# A nanobody interface on a bacterial VOC family protein

The nanobody covers a broad surface of a bacterial VOC family protein: an exposed strand edge rich in charged residues, a largely hydrophobic patch beside it, and loops and strands near the C-terminus. All structures and outcomes here are computed, and none has been measured.

Target: MHSKHDDGSSQWAVLLDPSGAAFGTIPIVPAEASPPSHGAAPPGPGDPVGRIAWVDLTVSDASATRDFYRRVVDWSVKNVEMEDGGESYADYAMLGESGNAAAGVCHARGVNQDLPPVWMIYLPVGDLAESLRRVQGEGGTVIKAVKGQDGEYGYAAVRDPVGAYLALMPG

Starting nanobody: QLQLVESGGGLVQAGGSMRLSCAASGSISNYIMGWHRQAPGKQRELVAAISLGITAYDDSVKGRFTISRDNTKNTVYLQMNSLKVEDTAVYYCARSYGMFSDDADYWGQGTQVTVSS

The predicted pose of the binder on its target:
């Protein structure tokens, strides 16, 4: 699916990667057309509630998926050494033009085993245990919830009533 | 508000070792904790992260650096071995948004590590 300008150029597209994960593309927005979302605000944390804090894709063949996005989106790749059960493997930080980490592409193994193969946004919330109760009360499903040694949730993967997946984390 | 205080930095000769500590004012056991560094004229970069028994390392430090934490003391450590001049940077402890993220919601003040040849 895509949209075109009156001159025939593309405005946006919705695509599937080789693992079936949906993603969208838009043309680069000129800087003068973007509102100054951060005015004179200093670098640093804003209120994390209500913003996307991170985004990951977890798939069985993260190396092939890494190369797909490197070529299609022109992301660079930084290998990140993961250690799980005494075994090492690489996952991938996908870097934007400035060298900032834009997203993660991860293998479906270890603690990431059984995560859905979709782009998952991570949303900080003020009270994760309460948010999980609300997910269930509003017709969603908790797919996975992980607790630390103090019994508090560290993050959770959930599905909303229309089948979209996302992660919630403490804010 | 969570507060993070780094210590243990200083001057060390190349090939040497150093351990950084990060004392947290509250529980860190269910969060992603990380060490980041910023060398002069460069962007701050993730060095290592730890979450629930999983660790991640930048390729430039793998096999030389080890992140660990003691949840009973609310303290994160970075053991740095076989130090190189290019490891010279201000090192920051952070509560990171993700295992690979360059950004965080809480930062320490930083501790200088200088590796001399």
């Amino acid at each position: 699916m895509h949209s075109k300008h009156d001159d025939g150029s593309s405005q946006w597209a919705v695509l599937l990667d080789p693992s079936g994960a949906a993603f969208g593309t838009i043309p680069i927005v000129p800087a003068e057309a973007s509102p100054p979302s951060h005015g004179a605000a200093p670098p640093g944390p804003g209120d994390p509630v209500g913003r996307i804090a991170w985004v990951d894709l977890t798939v069985s063949d993260a190396s092939a998926t890494r190369d797909f996005y490197r070529r299609v989106v022109d992301w660079s790749v930084k290998n990140v050494e993961m250690e799980d059960g005494g075994e090492s493997y690489a996952d991938y930080a996908m870097l934007g033009e400035s060298g900032n980490a834009a997203a993660g592409v991860c293998h479906a193994r270890g603690v990431n085993q059984d995560l859905p193969p979709v782009w998952m946004i991570y949303l900080p919330v003020g009270d994760l245990a309460e948010s999980l109760r609300r997910v269930q009360g509003e017709g969603g499903t908790v797919i996975k919830a992980v607790k630390g040694q103090d019994g508090e949730y560290g993050y959770a993967a959930v599905r909303d009533p229309v089948g979209a997946y996302l992660a919630l984390m403490p804010g | 508000q969570l507060q993070l205080v780094e210590s243990g930095g200083g001057l060390v000769q190349a090939g040497g070792s150093m351990r950084l500590s990060c004392a947290a004012s509250g529980s860190i056991s269910n969060y992603i904790m990380g060490w980041h560094r910023q060398a002069p004229g460069k962007q701050r970069e993730l060095v290592a992260a730890i979450s629930l028994g999983i660790t991640a390392y930048d390729d430039s430090v793998k096999g030389r650096f080890t992140i660990s934490r003691d949840n009973t003391k609310n303290t994160v450590y970075l053991q740095m071995n076989s130090l190189k001049v290019e490891d010279t940077a201000v090192y920051y402890c952070a509560r990171s948004y993700g295992m690979f993220s360059d950004d965080a919601d809480y930062w320490g003040q930083g501790t200088q590590v200088t590796v001399s040849s």

Numbering is sequential along each chain and follows no antibody scheme. Residues belong to the nanobody unless identified as the target's.

CDR1 meets the loop around target Asp150, CDR2 pairs with the backbone of target Glu81 and Glu83, and CDR3 covers the patch around target Trp54, Val80 and Ala93. Each variant is built on and compared with the current lead, initially the starting nanobody.

## CDR1 and contacts around the site

The first variant combines Tyr31→Trp, Gly53→Glu and Ser101→Val. Tyr31 rests on target Pro170, Gly53 grazes target Glu83, and Ser101 lies against target Trp54. Predicted affinity declines sharply, and no reliable pose emerges. Repulsion between Glu53 and target Glu83 is one possible cause.

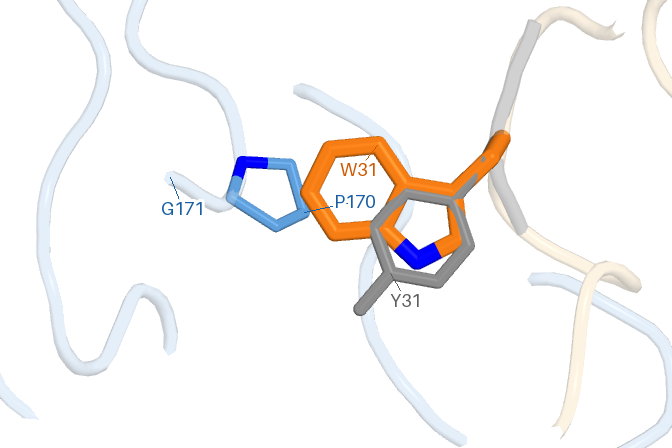
Tyr31→Trp is overlaid on the earlier pose near target Pro170 and Gly171, with the old side chain gray, the new one orange and target residues blue. Here and below, any dashes link polar atoms that lie close in one sampled model; only those that persist from model to model count as bonds in the text.

Next come Asn30→Trp and Ala56→Lys. Asn30 touches target Glu152 and Tyr153, hydrogen-bonding to the latter's backbone, while Ala56 skims target Val80 through Met82. The pair is classified as strongly affinity-reducing in the prediction. Its placement is uncertain, perhaps because these larger side chains lack room.

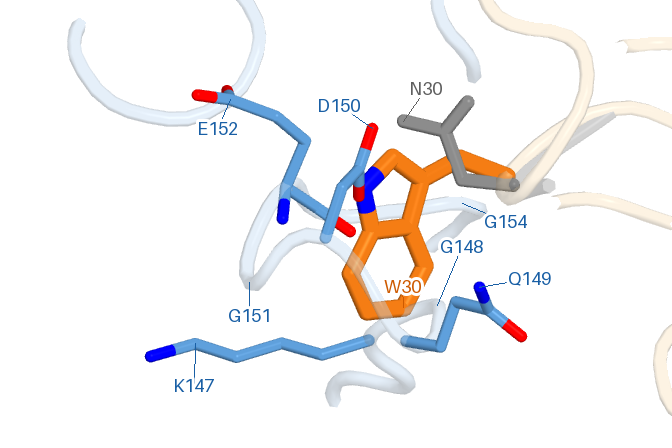
Asn30→Trp is overlaid on the earlier pose beside target Lys147 through Glu152.

Ser29→His replaces a hydrogen-bond partner of target Asp150. Our model suggests that this hinders recognition. The complex is poorly defined; an imidazole may be unable to reproduce the short hydroxyl's bonding geometry.

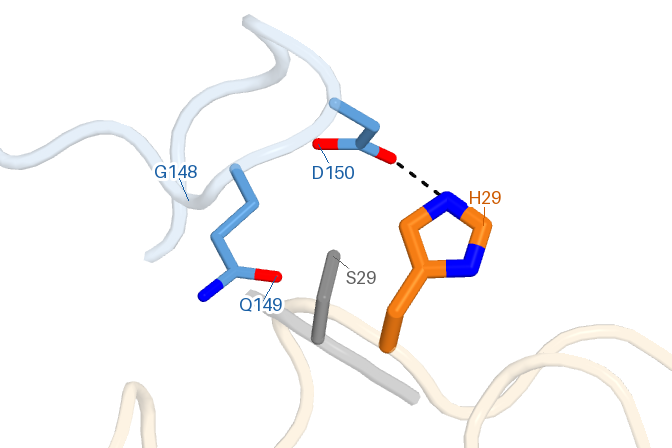
Ser29→His is shown with target Gly148, Gln149 and Asp150.

Asn30→Met and Asp103→Trp alter, respectively, the residue bonded to target Tyr153 and a salt-bridge partner of target Arg51. Computed affinity falls steeply, with no dependable pose. Both substitutions trade a polar contact for hydrophobic bulk, so either could be responsible.

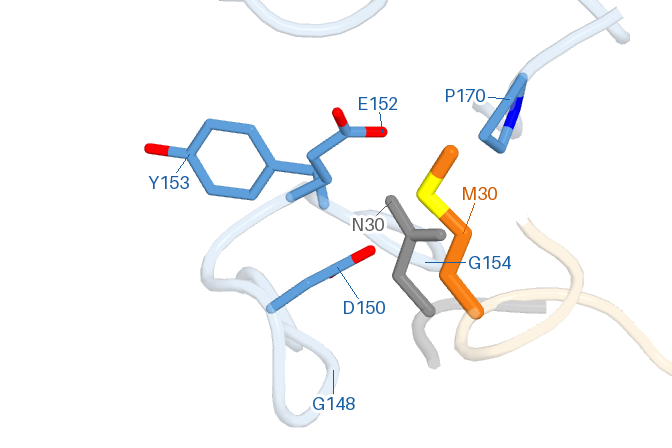
Asn30→Met is shown with target Asp150, Glu152, Tyr153 and Pro170.

## The surface around target Lys78

Asp58→Gln changes the CDR2 residue that forms a salt bridge with target Lys78. The prediction classes it as strongly affinity-reducing. No trustworthy pose remains, but this lone substitution suggests that the charge matters, since a neutral amide cannot form the ion pair.

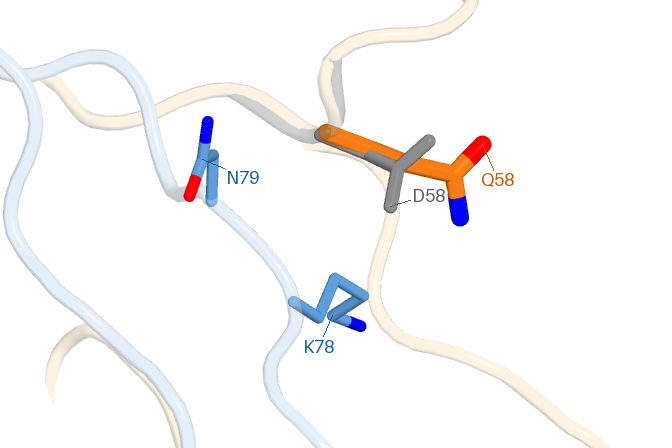
Asp58→Gln is overlaid on the earlier pose near target Lys78 and Asn79.

Asp102→Thr alters a CDR3 residue that hydrogen-bonds to the backbone of target Ala101. Our model suggests enhanced recognition, and this variant becomes the current lead. Thr102 keeps the bond and nestles against target Asn100 and Ala101, probably because threonine offers both a hydroxyl and a methyl group. Elsewhere, Glu45 gains a salt bridge to target Lys78, Asn30 replaces Ser27 as a partner of target Asp150, and Asp103 loses its bridge to target Arg51.

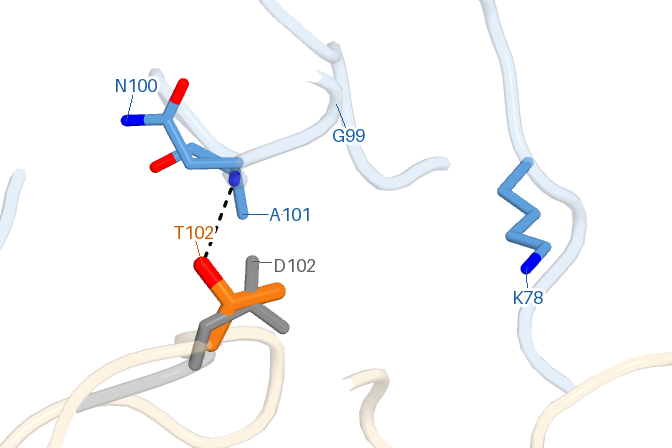
Asp102→Thr is shown with target Lys78, Gly99, Asn100 and Ala101.

Tyr57→Asp accompanies Thr102→Arg. Tyr57 pairs backbone to backbone with target Glu81, and Thr102 holds the contacts just described. Predicted affinity drops greatly, and the binding mode is unresolved. Asp57 would bring negative charge to an acidic strand, while arginine may be too long for threonine's place.

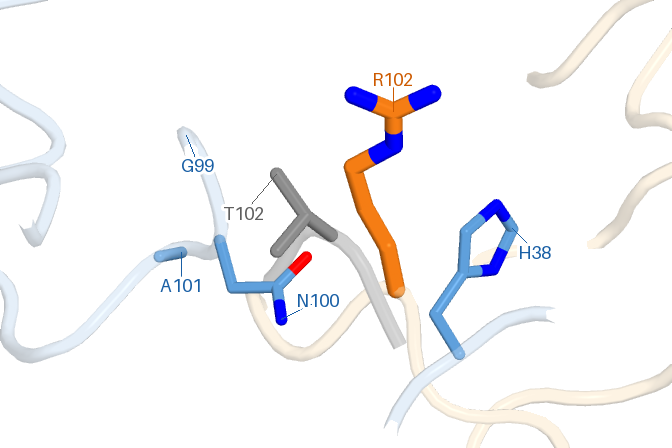
Thr102→Arg is shown with target His38, Gly99, Asn100 and Ala101.

## The target's C-terminal strands and loops

Leu52→Asn comes with Arg95→Ile. Leu52 leans on target Val146, and Arg95 hydrogen-bonds to the backbone of target Gly171. The computed classification is strongly affinity-reducing, without a credible pose. Losing either the hydrophobic contact or the hydrogen-bond donor could explain this.

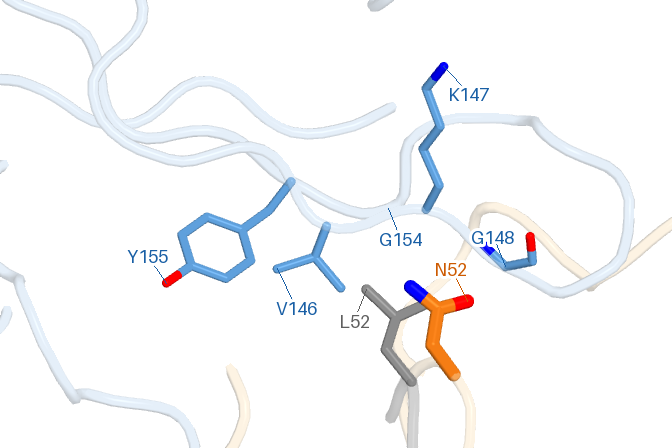
Leu52→Asn is shown with target Val146, Gly154 and Tyr155.

Ser51→Trp and Ile54→Val both lie in CDR2. Ser51 has no consistent contact, and Ile54 touches target Val111. The model indicates better recognition, so both enter the current lead. Trp51 now lies against target Tyr155, Val54 retains target Val111, and Ile32 reaches target Met169. The added aromatic contact is a plausible cause, although neither substitution is tested alone.

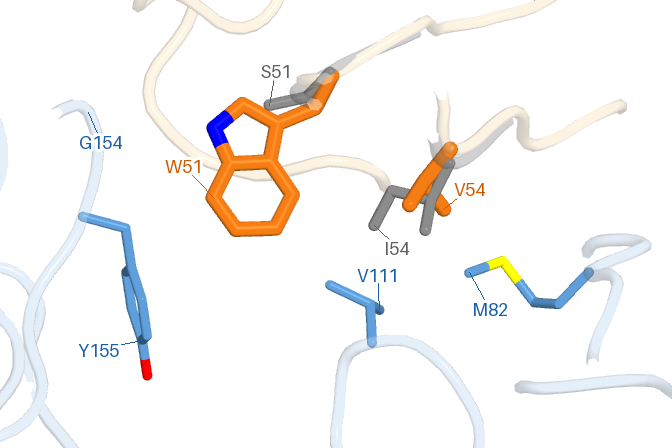
Ile54→Val and Ser51→Trp are shown with target Met82, Val111, Gly154 and Tyr155.

The next variant carries Ser29→Asp, Asn30→Tyr and Trp51→Ser. Ser29 and Asn30 hydrogen-bond to target Asp150, Asn30 also bonds to the backbone of target Gly148, and Trp51 meets target Tyr155. Expected affinity declines heavily, and the nanobody cannot be placed reliably. Asp29 may repel target Asp150, tyrosine may crowd the loop, and serine probably gives up the aromatic contact.

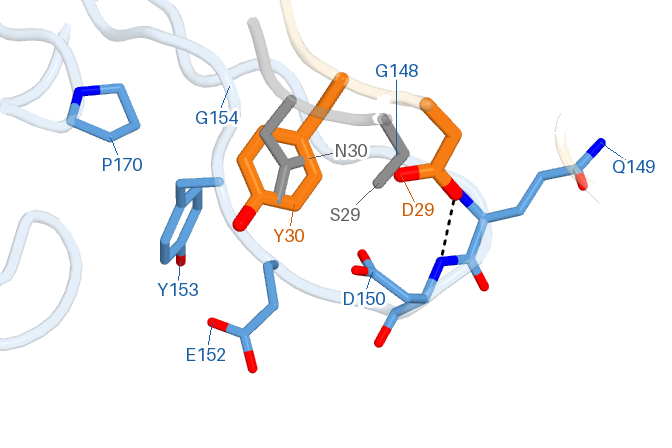
Asn30→Tyr and Ser29→Asp are shown with target Gly148, Asp150, Glu152 and Gly154.

## The hydrophobic patch and the CDR2 contacts

Thr55→Lys, Tyr97→Arg and Phe100→Leu arrive together. Thr55 brushes target Glu81 and Met82, while Tyr97 contacts target Pro48, Ala53, Pro124, Met169 and Gly171. Phe100 spreads across the patch, including target Trp54, Val80, Met82, Tyr92 and Ala93. The combination is predicted to be affinity-enhancing and becomes the current lead.

Lys55 forms a main-chain hydrogen bond with target Glu83, Val54 reaches target Asp84, and Ala56 settles against target Met82. Leu100 covers a smaller area, comprising target Trp54, Val80 and Ala93. Arg97 keeps target Ala53 but approaches the like charge of target Arg51. Closer strand pairing, perhaps helped by lysine's charge near acidic residues, may outweigh these apparent costs, though no single substitution can be credited.

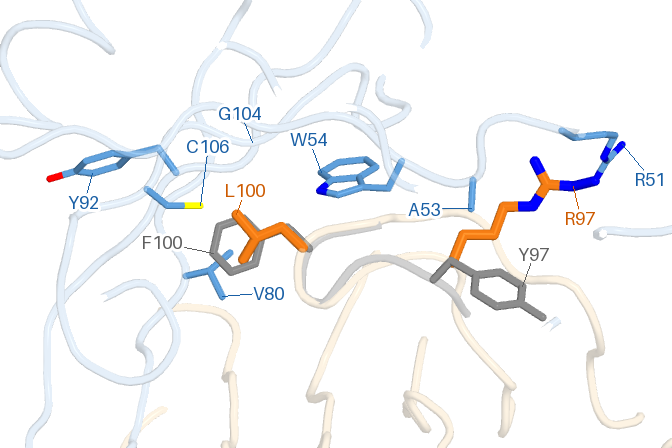
Phe100→Leu and Tyr97→Arg are shown with target Arg51, Ala53, Trp54, Val80 and Tyr92.

Leu52→Phe is paired with Thr102→Ser. Leu52 contacts target Val146 and Gly154, and Thr102 both touches and bonds to target Ala101. Our model suggests poorer recognition. Phe52 adds target Gly148, while Ser102 keeps the hydrogen bond but loses the packing. Leu100 also exchanges target Trp54 for target Asp91, so looser hydrophobic contact by CDR3 may be the cost.

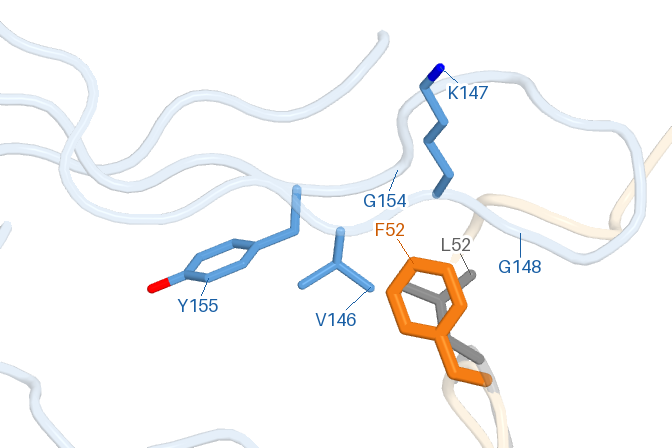
Leu52→Phe is shown with target Val146, Gly148 and Gly154.

Tyr31→Lys and Tyr57→Phe replace two tyrosines. Tyr31 rests on target Pro170 and bonds to the backbone of target Gly171; Tyr57 pairs with target Glu81 and touches target Glu83. Predicted affinity holds roughly steady, and the current lead stays. Phe57 preserves both interactions, suggesting that the hydroxyl is dispensable. Lys31 keeps only the proline contact, and Asn30 shifts its hydrogen bond from target Asp150 to the backbone of target Tyr153.

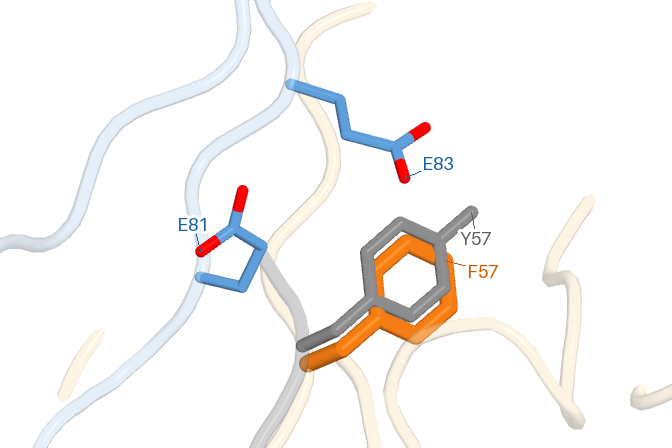
Tyr57→Phe is shown with target Glu81 and Glu83.

Trp51→Phe, Lys55→Thr and Arg97→Phe change residues that meet target Tyr155, Glu83 and Ala53, respectively. The set is classed as strongly affinity-reducing by the model and has no well-defined pose. Any relief of repulsion from target Arg51 is apparently outweighed, possibly by weaker CDR2 contacts.

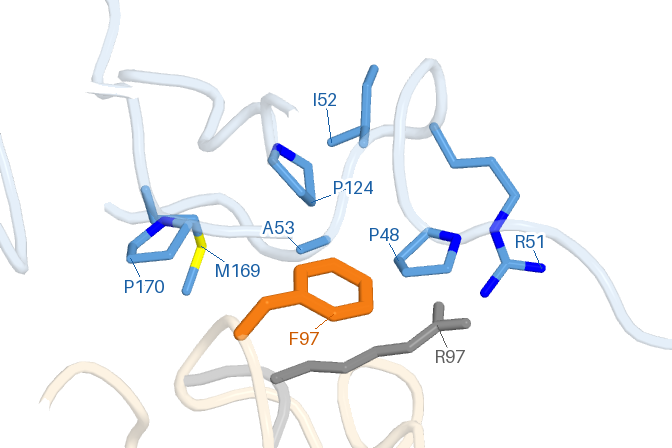
Arg97→Phe is overlaid on the earlier pose near target Pro48, Arg51, Ala53 and Met169.

Leu52→Gln, Tyr57→Trp and Thr102→Ile revisit the contacts with target Val146, Glu81 and Ala101, respectively. Modelled recognition is much poorer. Gln52 only grazes target Val146 through Gly148, and Ile102 touches target Asn100 without threonine's hydrogen bond. Leu100 loses target Ala93. Because Trp57 maintains strand pairing, the other two substitutions seem the likelier causes.

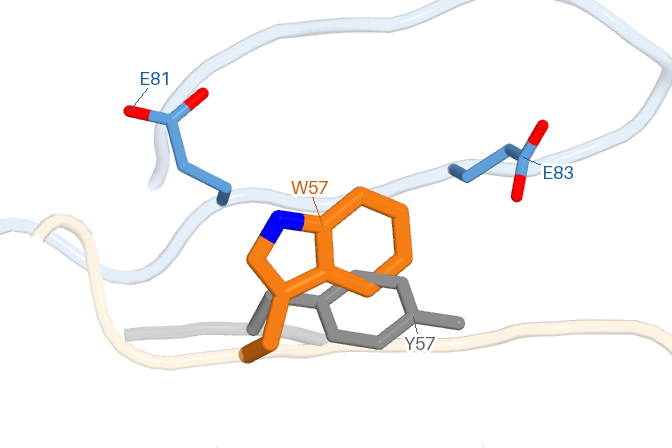
Tyr57→Trp is shown with target Glu81 and Glu83.

## The strand edge and surrounding contacts

Lys55→Tyr, Ala56→Leu and Leu100→Trp add bulk. Lys55 pairs with target Glu83, Ala56 touches target Met82, and Leu100 sits on the hydrophobic patch. Computed affinity declines sharply. Trp100 reaches target Lys78 and Ala101 but leaves target Trp54, and Leu56 moves to target Val80. Positions 55, 57 and 59 all lose their main-chain hydrogen bonds, suggesting that the bulk pries the strands apart.

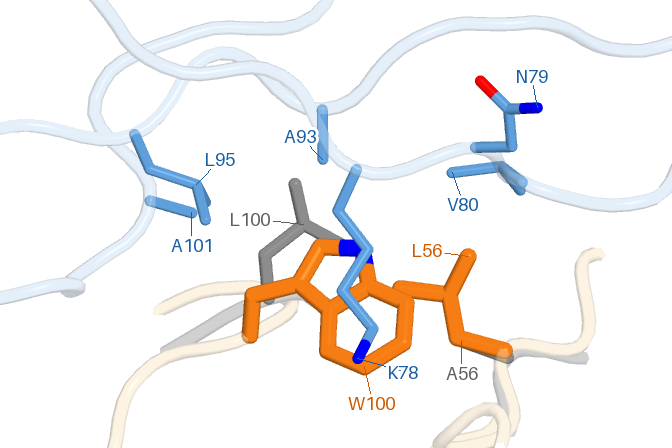
Leu100→Trp and Ala56→Leu are shown near target Lys78, Val80, Ala93 and Ala101, with the old nanobody overlaid on the new pose.

Ala56→Leu now joins Arg95→Asn and Ser101→Phe. Ala56 contacts target Met82, Arg95 lightly brushes target Pro48 and Gly171, and Ser101 meets target Trp54. The predicted class is strongly affinity-reducing. With no reliable pose, contacts cannot explain the result, though crowding at position 56 or 101 is plausible.

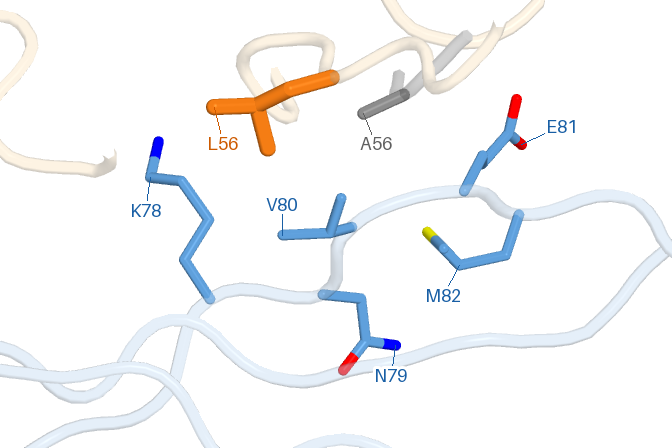
Ala56→Leu is shown beside target Lys78 through Met82.

Leu52→Pro changes only the residue lying against target Val146 and Gly154. Our model suggests that it severely hinders recognition. Pro52 touches target Gly148 instead. Proline probably lacks leucine's reach and may also distort the CDR2 backbone.

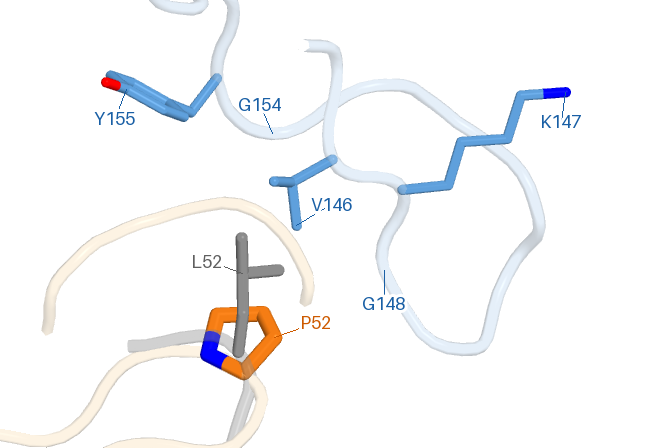
Leu52→Pro is shown with target Val146, Gly148 and Gly154.

## The whole interface

The best design carries Ser51→Trp, Ile54→Val, Thr55→Lys, Tyr97→Arg, Phe100→Leu and Asp102→Thr. It ranks far above the start in predicted binding, and its interface is modelled with confidence.

Best design: QLQLVESGGGLVQAGGSMRLSCAASGSISNYIMGWHRQAPGKQRELVAAIWLGVKAYDDSVKGRFTISRDNTKNTVYLQMNSLKVEDTAVYYCARSRGMLSTDADYWGQGTQVTVSS

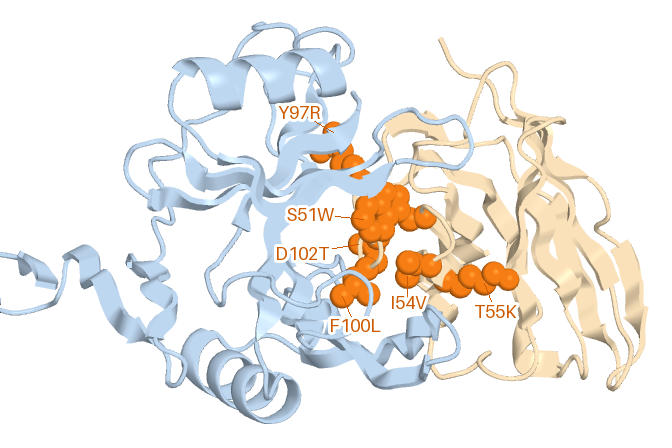
The final complex is shown with the target pale blue, the nanobody pale orange and the side chains that differ from the start as orange spheres.

The predictions favor backbone pairing between nanobody positions 55, 57 and 59 and the target's strand edge, supported by an acidic residue at 58 facing target Lys78. They also favor leucine at 52 against target Val146, threonine at 102 for bonding and packing with target Ala101, and serine over histidine at 29.

Evidence from combined substitutions is less direct. It points to tryptophan at 51 against target Tyr155, asparagine at 30 beside target Asp150, lysine at 55, a small residue at 56, an aromatic ring at 57, and a medium-sized hydrophobic side chain at 100 against target Trp54, Val80 and Ala93.

The predictions disfavor proline at 52 and removal of the charge at 58. More tentatively, they argue against polar residues at 52, bulk at 30, 56 or 101, and new negative charges facing the target's acidic strand or loop.